A glutamate on an exposed loop sits at the middle of this site on a bacterial nucleotidyltransferase domain-containing protein, with other carboxylates nearby and arginines toward the edges. The binder is an antibody Fv.

Target sequence: MMYGLTDKQLVQIRQVLSRTPRLERAILFGSRAKGTNHPGSDVDLALFGESFALRDRFRLDNDLDDLDLPFTFDLLLYDQLTNPALRDHIDRVGVTLYEQTS

Starting design: VH: QVQLVQSGAEVKKPGASVKVSCKASGYTFTKDYMHWVRQAPGQGLEWMGRIYPYDGTTKYAPRLQDRVTMTRDTSTSTVYMELSSLRSEDTAVYYCARYSKEVGGSIHVWGQGTTVTVSS VL: DVVMTQSPLSLPVTLGQPASISCKSSQSLEDRDGYIFLNWFQQRPGQSPRRLIYKGSNRASGVPDRFSGSGSGTDFTLKISRVEAEDVGVYYCMQNLEYPYTFGQGTRLEIK

Modelled complex:
């Protein structure tokens, strides 16, 4: 079990991420990345991709919801962040969950 | 106003390296991707790669990936493109260009260009 | 790589007359929502390129309304309704659907 997720849950999440168009990288942050999570904690993902837009995030949110997992996802576009403290947190404690192979 | 100001012209011999700078102003340097595009004399445009200045991550054109390196210095709002093992066919004008999702998700602001001449 | 093919490569036009430039891609530039990853740039003699059209048909800020973009899928067109002397230059289409971003060969517009 990694980040409070079962191996099956992690595989399911990574499969959705890997088929998401224009997504270059997804970084887990928040309590699950820090190891301070509880079973109901959100899965917080910072999303990277030059051509990855808000419409793509909406679709990814729906695709992850369709997994019917016992927690919710908090998705944000990393290159649209304006909060320095949040960026610093992601940079310090973030864990790469998915990265598009080159 | 957004501005991209590039370093001056360079003359190089085959086998050398060149490093071109691009200083950005008028926007938050770390928010937008920076691209490099070159144009050989009398020829069209060739995309070389891009860098994300926030974290320095890069993507390069496969034809150039063994020879090109892009870096940035956030304290000076400057990106750099270095091309090694220069050949005569690398003679071109080299442009930096800003990509912004806020302006329709495309390359739109271009630097003035830097002429690199590779001659024996 | 996505291959971008422009025609014509040379386009002599009489002042005040319309001009049309074709760009074809080797694969669809349209995603499932109908978003189009096709851009047009103008390069006047001795200048850097400038953006004319993005997302297939959207005019960039400061571009005169005599410029229009259209098309879908793999077939795209840039039109100039009435060519002016300042329109002389080379026009490029570019796809930004996937890396490496690729350009058409360019169309040189000249006044005859």
């Amino acid at each position: 079990m990694m980040y409070g997720l079962t191996d099956k849950q992690l595989v399911q999440i990574r499969q959705v991420l890997s088929r998401t168009p224009r997504l270059e990288r997804a970084i887990l942050f928040g309590s699950r990345a820090k190891g301070t999570n509880h079973p109901g904690s959100d899965v917080d993902l910072a999303l990277f991709g030059e051509s990855f837009a808000l419409r793509d995030r909406f679709r990814l949110d729906n695709d992850l919801d369709d997994l019917d997992l016992p927690f919710t996802f908090d998705l944000l576009l990393y290159d649209q962040l304006t909060n320095p403290a949040l960026r610093d947190h992601i940079d310090r404690v973030g864990v790469t969950l998915y990265e598009q192979t080159s | 106003q957004v501005q991209l100001v590039q370093s001056g012209a360079e003359v190089k011999k085959p086998g050398a390296s060149v490093k071109v700078s691009c200083k950005a102003s008028g926007y938050t340097f770390t928010k937008d991707y920076m691209h490099w595009v070159r144009q050989a004399p009398g020829q069209g445009l060739e995309w070389m790669g891009r860098i994300y200045p926030y974290d320095g991550t890069t993507k390069y054109a496969p034809r150039l990936q063994d020879r090109v390196t892009m870096t940035r210095d956030t304290s000076t709002s400057t990106v750099y493109m270095e091309l090694s093992s220069l050949r005569s066919e690398d003679t071109a004008v080299y442009y930096c260009a800003r990509y912004s999702k806020e302006v329709g998700g495309s390359i739109h602001v271009w630097g003035q260009g830097t002429t690199v001449t590779v001659s024996s | 790589d996505v291959v971008m093919t422009q025609s014509p490569l040379s386009l002599p036009v009489t002042l005040g007359q319309p001009a049309s430039i074709s760009c074809k891609s080797s694969q669809s530039l349209e995603d499932r929502d109908g978003y189009i990853f096709l851009n047009w740039f103008q390069q006047r003699p001795g200048q850097s390129p400038r953006r004319l059209i993005y997302k297939g048909s959207n005019r960039a800020s400061g571009v005169p309304d005599r410029f229009s973009g259209s098309g879908s899928g793999t077939d795209f067109t840039l039109k100039i309704s009435r060519v002016e002397a300042e329109d002389v230059g080379v026009y490029y289409c570019m796809q930004n659907l996937e890396y490496p971003y690729t350009f058409g060969q360019g169309t040189r517009l000249e006044i005859k």

All the structures and binding outcomes here come from computation, not measurement. Binder residues carry H: or L: for the heavy or light chain and are numbered sequentially along each. Target residues, such as that glutamate, E50, have no prefix.

## Variant 1: H:T57->Y

In CDR-H2 of the starting design, H:T57 only grazes R25. The H:T57->Y variant gains predicted affinity and becomes the current lead. The tyrosine lies against R25 and E99 and hydrogen-bonds to E99, so it probably reaches strand surface that threonine is too short to use. Elsewhere, H:Y33 gains a hydrogen bond to D79, and H:H35 loses its packing against E50.

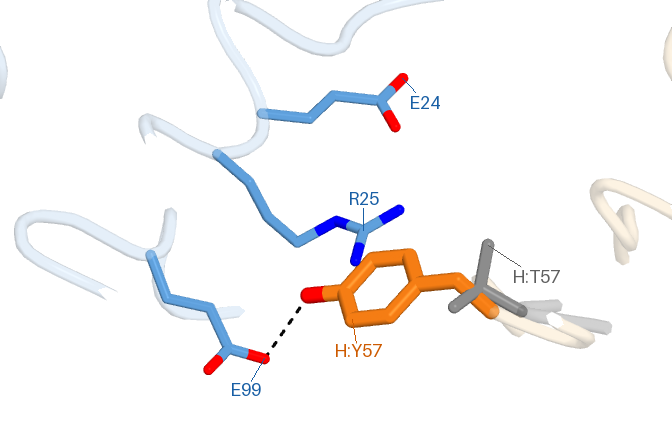
H:T57->Y beside E24, R25 and E99, with the old side chain gray, the new one orange and target residues blue. Here and below, any dashes link polar atoms that lie close in one sampled model; the text follows the consensus of the predictions, so the two can differ.

## Variant 2: H:K101->D

H:K101, in CDR-H3, forms a salt bridge with D79, rests against E50 and hydrogen-bonds to the backbone of G49 and F52. Swap in aspartate and the binder ends up far weaker in the prediction. No reliable complex emerges, but a carboxylate would presumably repel D79 and cannot donate to backbone carbonyls.

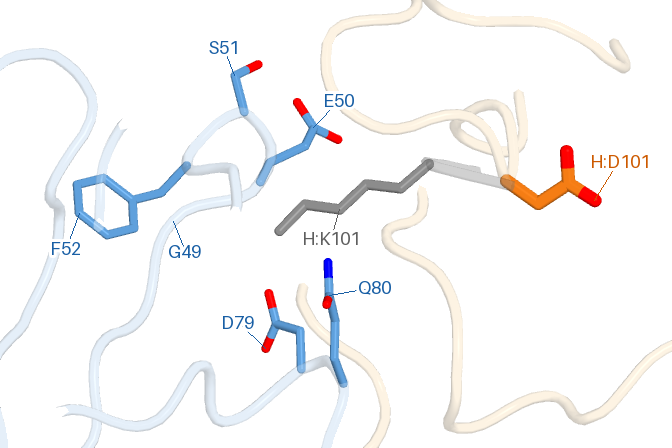
H:K101->D with G49, E50, F52 and D79.

## Variant 3: L:R32->K

In CDR-L1, L:R32 lies against the target's R59 despite their like charges. The computed verdict on L:R32->K is greatly reduced binding, with no dependable pose. Since the charge is conserved, the flat guanidinium group may be what matters, as arginines can stack on each other.

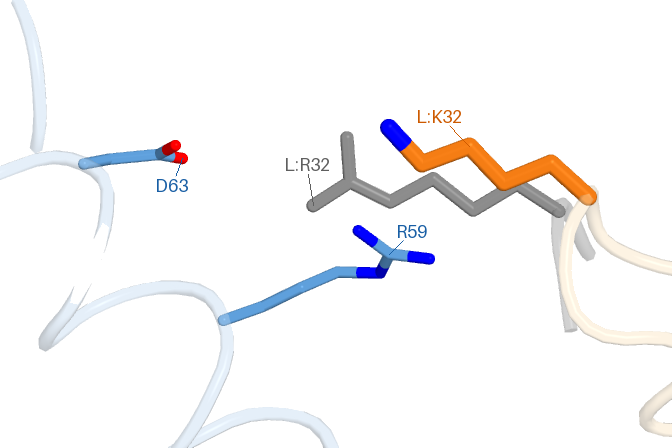
L:R32->K near R59 and D63.

## Variant 4: L:R32->D

The same arginine beside R59 is changed by L:R32->D, reversing its charge. What follows for predicted binding is severe impairment. The complex is uncertain, and the contacts do not explain why removing an apparent repulsion costs so much. Together with the lysine result, this suggests that arginine's shape counts for more than simple charge pairing.

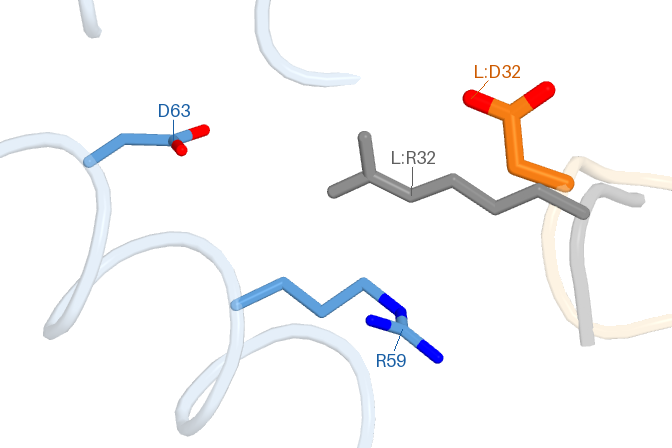
L:R32->D laid onto the lead's pose, near R59 and D63.

## Variant 5: L:Y101->F

L:Y101, in CDR-L3, leans on E50 and hydrogen-bonds to E50 and S51. The L:Y101->F variant loses much of its predicted affinity and cannot be placed with confidence. Only the hydroxyl is gone, which suggests that this part of the loop needs a polar partner.

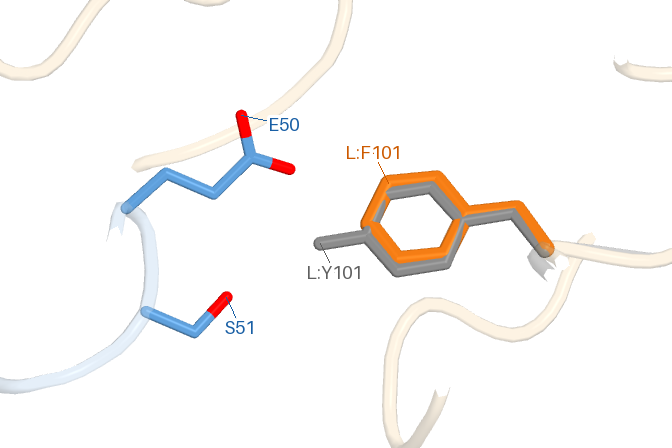
L:Y101->F overlaid on the lead's pose, with E50 and S51.

## Variant 6: H:Y54->D

H:Y54, in CDR-H2, sits against Y78, R87 and D91 and hydrogen-bonds to D91. Put aspartate there and the modelled binder ends up weaker. H:D54 makes a salt bridge with R87 and a hydrogen bond to Y78, but these apparently do not repay the loss of the ring's packing and its bond to D91.

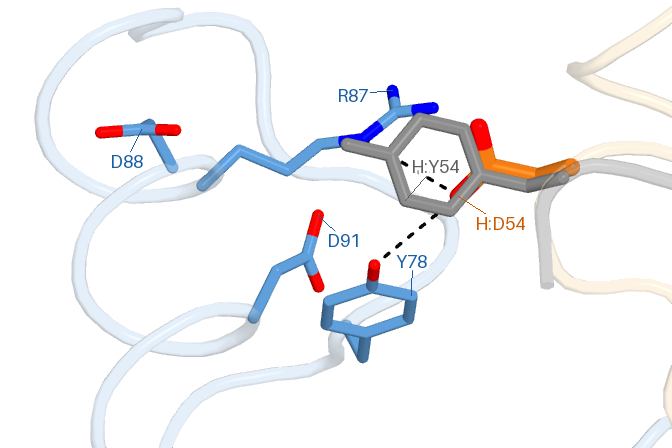
H:Y54->D among Y78, R87, D88 and D91.

## Variant 7: H:Y99->R

In CDR-H3, H:Y99 presses against E50 and hydrogen-bonds to its backbone and to S51. The verdict on H:Y99->R is sharply reduced binding in the prediction. No trustworthy structure results. A positive charge looks attractive near E50, but this spot probably depends on the fit of the tyrosine.

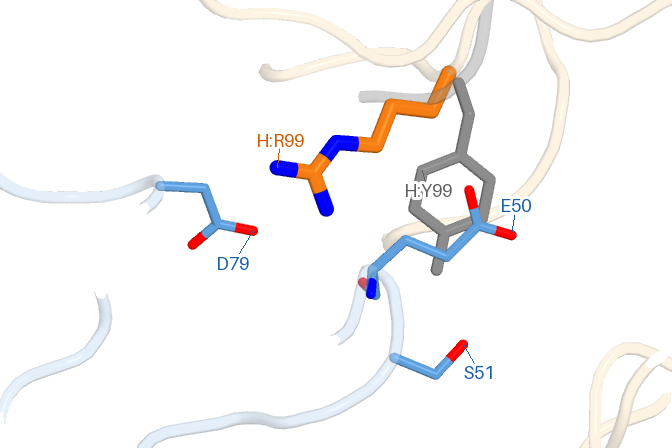
H:Y99->R superposed on the lead's pose, with E50, S51 and D79.

## Variant 8: L:D33->W

The substitution L:D33->W replaces a CDR-L1 aspartate that forms a salt bridge with R59. What follows for computed binding is impairment. The tryptophan's position is uncertain, though losing the charge pair and adding bulk are both plausible costs.

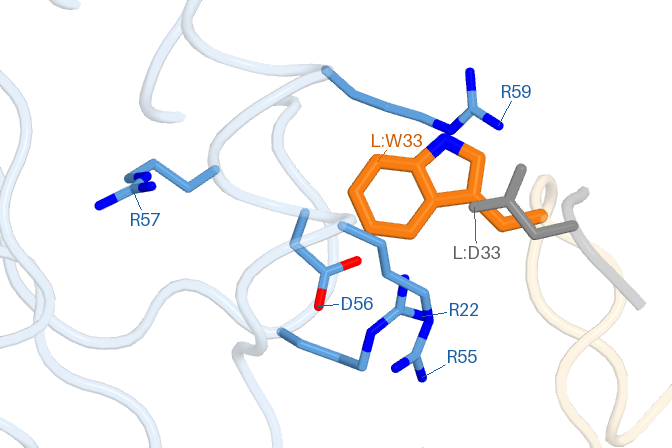
L:D33->W laid onto the lead's pose, near R22, R55, D56 and R59.

## Variant 9: H:H35->A

H:H35, in CDR-H1, hydrogen-bonds to E50. The H:H35->A variant is predicted to lose a great deal of affinity, and its binding mode is unresolved. Alanine would likely leave a cavity and deprive the glutamate of a partner, which is expensive for a charge shielded from water.

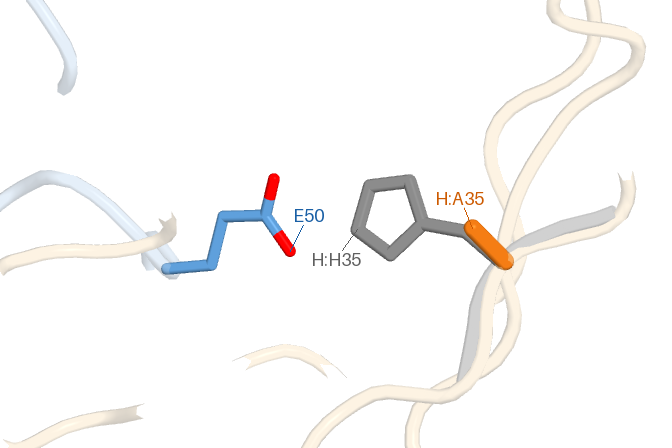
H:H35->A overlaid on the lead's pose, beside E50.

## Variant 10: L:Y35->W

L:Y35, in CDR-L1, rests on the helical residue R55. Swap in tryptophan and the binder is expected to end up much weaker. There is no convincing pose to inspect, but the larger indole may not fit where the phenol ring does.

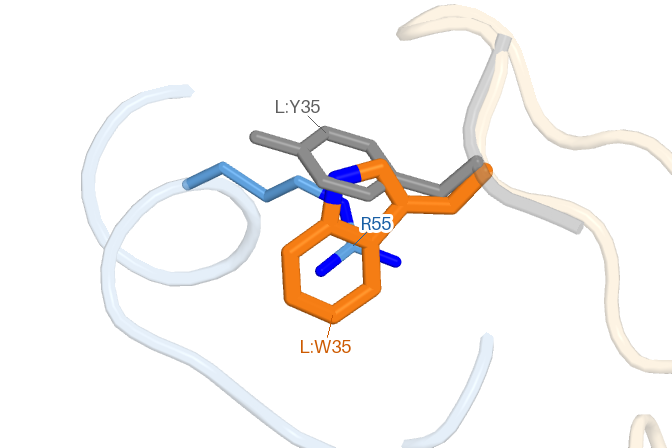
L:Y35->W beside R55.

## Variant 11: L:Y99->F

In CDR-L3, L:Y99 touches E50 and hydrogen-bonds to both E24 and E50. The computed verdict on L:Y99->F is improved binding, and it joins H:T57->Y in the current lead. The phenylalanine lies against both glutamates, while H:R50 gains a salt bridge with E50 and H:Y54 loses its packing against D91. Removing the hydroxyl may free E50 for a charged partner. The same substitution is very costly at L:Y101, so each hydroxyl has to be judged in its own surroundings.

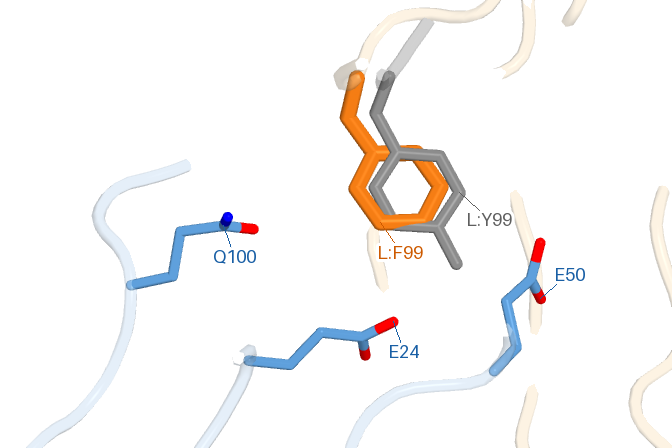
L:Y99->F with E24, E50 and Q100.

## Variant 12: H:Y54->E

The binder is changed by H:Y54->E, at a tyrosine that now contacts Y78 and R87 and hydrogen-bonds to D91. The predicted consequence is impaired binding. The glutamate only brushes R87, although H:Y52 picks up contact with F48. As with aspartate, an acid seems a poor replacement for the ring, perhaps partly because D91 is close.

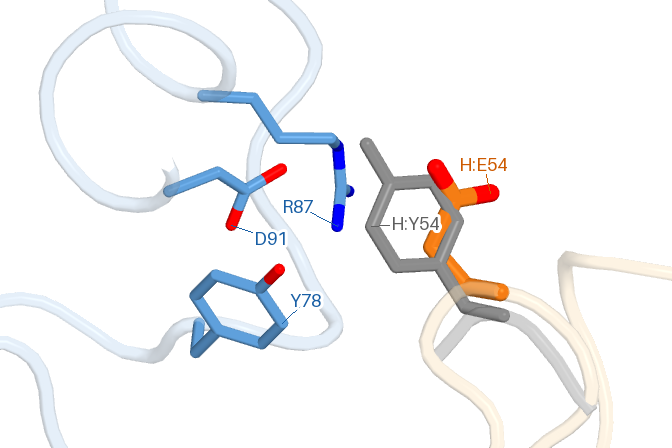
H:Y54->E near Y78, R87 and D91.

## Variant 13: H:K59->F

H:K59, in CDR-H2, hydrogen-bonds to the side chain and backbone of Q100. The H:K59->F variant suffers a large loss of predicted affinity. The model settles on no clear arrangement, and a likely cause is that phenylalanine has no donor to offer this polar loop.

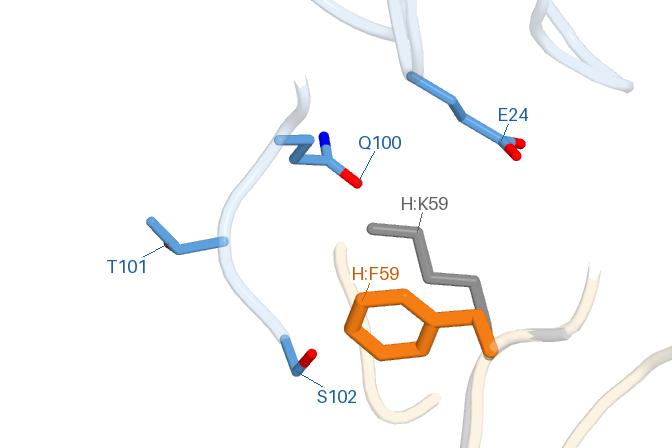
H:K59->F superposed on the lead's pose, with E24, Q100, T101 and S102.

## Variant 14: H:Y99->P

H:Y99 still lies against E50, bonded to its backbone and to S51. Swap in proline and the modelled binder ends up far weaker, without a well-defined pose. Proline may distort CDR-H3, but since arginine also does badly, the missing phenol ring is the simpler explanation.

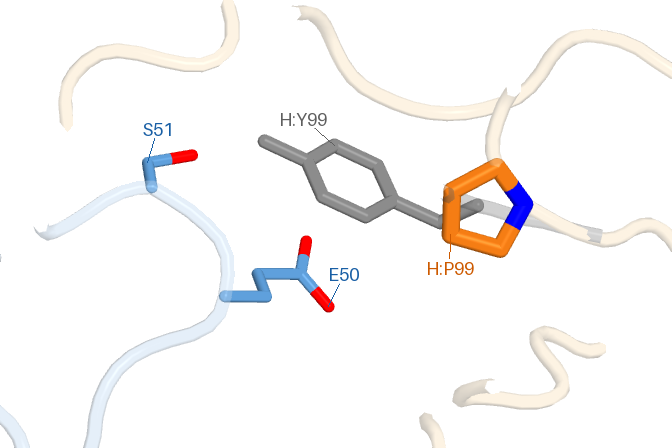
H:Y99->P laid onto the lead's pose, with E50 and S51.

## Variant 15: H:Y33->R

In CDR-H1, H:Y33 contacts E50 and D79 and hydrogen-bonds to D79. The verdict on H:Y33->R is a steep drop in computed binding. The resulting geometry is unreliable, but acidic neighbors alone do not make a site for arginine, and the flat ring probably supplies packing that a flexible chain cannot.

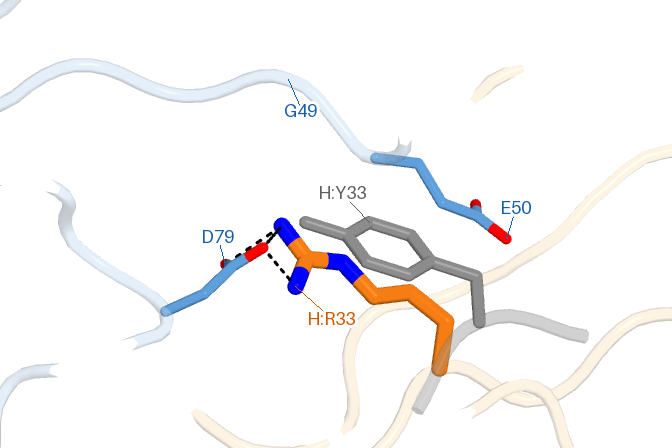
H:Y33->R near G49, E50 and D79.

## Variant 16: L:Y101->R

The substitution L:Y101->R replaces a tyrosine that, in the current lead, touches E50 and hydrogen-bonds to it. What follows for predicted binding is strong enhancement, and the substitution is carried forward. The arginine forms a salt bridge with E50 and a hydrogen bond to S51. H:Y33 and H:Y52 gain contact with F48, and H:R50 settles against E50, while H:Y99 gives up its bond to S51. This position seems to need a donor: phenylalanine has none, tyrosine has a neutral one, and arginine adds a complementary charge.

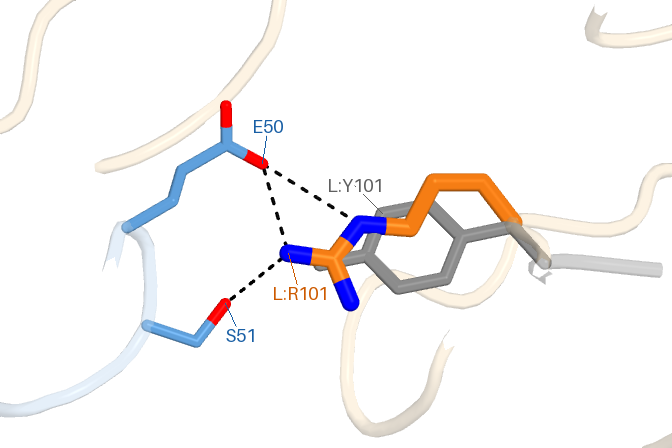
L:Y101->R with E50 and S51.

## Variant 17: H:K59->R

H:K59 now lies against E24 and hydrogen-bonds to Q100. The H:K59->R variant keeps about the same predicted affinity, so the current lead retains lysine. Arginine preserves the bond to Q100 and forms a salt bridge with E24, suggesting that either long, basic side chain can do the job.

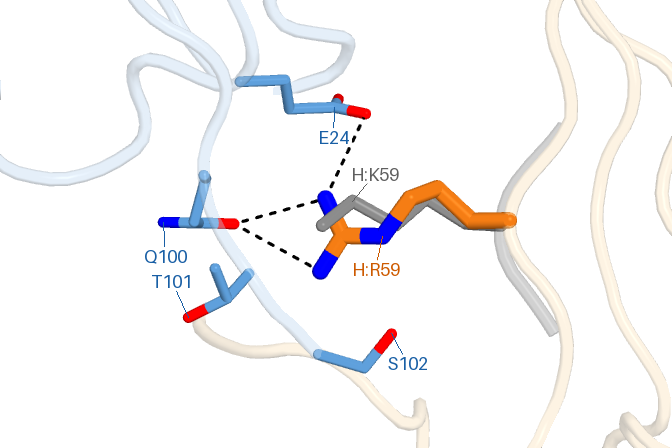
H:K59->R beside E24, Q100, T101 and S102.

## Variant 18: H:K59->T

Swap in threonine for the same lysine, which spans E24 and Q100, and the binder ends up far weaker in the prediction. H:T59 makes no consistent contact with the target. H:Y33 also loses its hold on F48 and D79, although H:Y99 regains its bond to S51. Taken with phenylalanine and arginine, this points to a need for both reach and a donor at the tip.

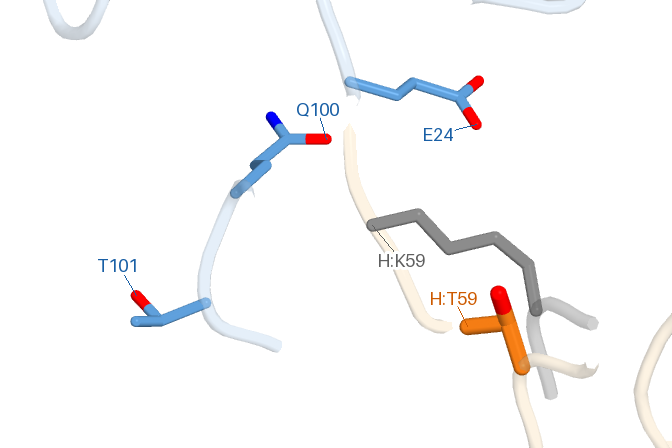
H:K59->T near E24, Q100 and T101.

## What the target wants

The best design carries H:T57->Y, L:Y99->F and L:Y101->R, and is predicted to bind far better than the start.

Final design: VH: QVQLVQSGAEVKKPGASVKVSCKASGYTFTKDYMHWVRQAPGQGLEWMGRIYPYDGYTKYAPRLQDRVTMTRDTSTSTVYMELSSLRSEDTAVYYCARYSKEVGGSIHVWGQGTTVTVSS VL: DVVMTQSPLSLPVTLGQPASISCKSSQSLEDRDGYIFLNWFQQRPGQSPRRLIYKGSNRASGVPDRFSGSGSGTDFTLKISRVEAEDVGVYYCMQNLEFPRTFGQGTRLEIK

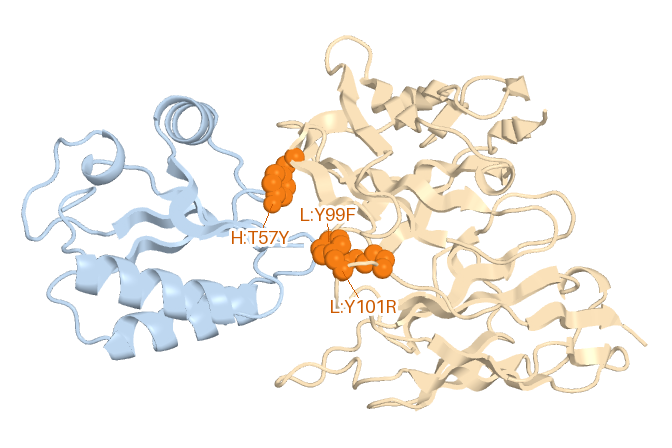
The final complex, with the target pale blue, the binder pale orange and the side chains that differ from the start as orange spheres.

The predictions favor an interface built around the E50 loop. The glutamate takes a salt bridge from L:R101 and a hydrogen bond from H:H35, with the rings of H:Y33 and H:Y99 against it, while H:K101 ties the loop's backbone to D79. Nearby, L:F99 does better without a hydroxyl.

Around that core, they favor tyrosines at H:54, against Y78, R87 and D91, and at H:57, against R25 and E99, plus a long, basic side chain at H:59 for E24 and Q100. Facing R55 and R59, they favor keeping L:R32, the acidic L:D33 and the ring of L:Y35.

They disfavor removing the donors at H:35, H:59, H:101 or L:101, putting tryptophan at L:33 or L:35, and putting proline at H:99. They also warn against matching charges by proximity alone: arginine near E50 suits L:101 but not H:33 or H:99, and an acid beside a target arginine suits neither H:54 nor L:32.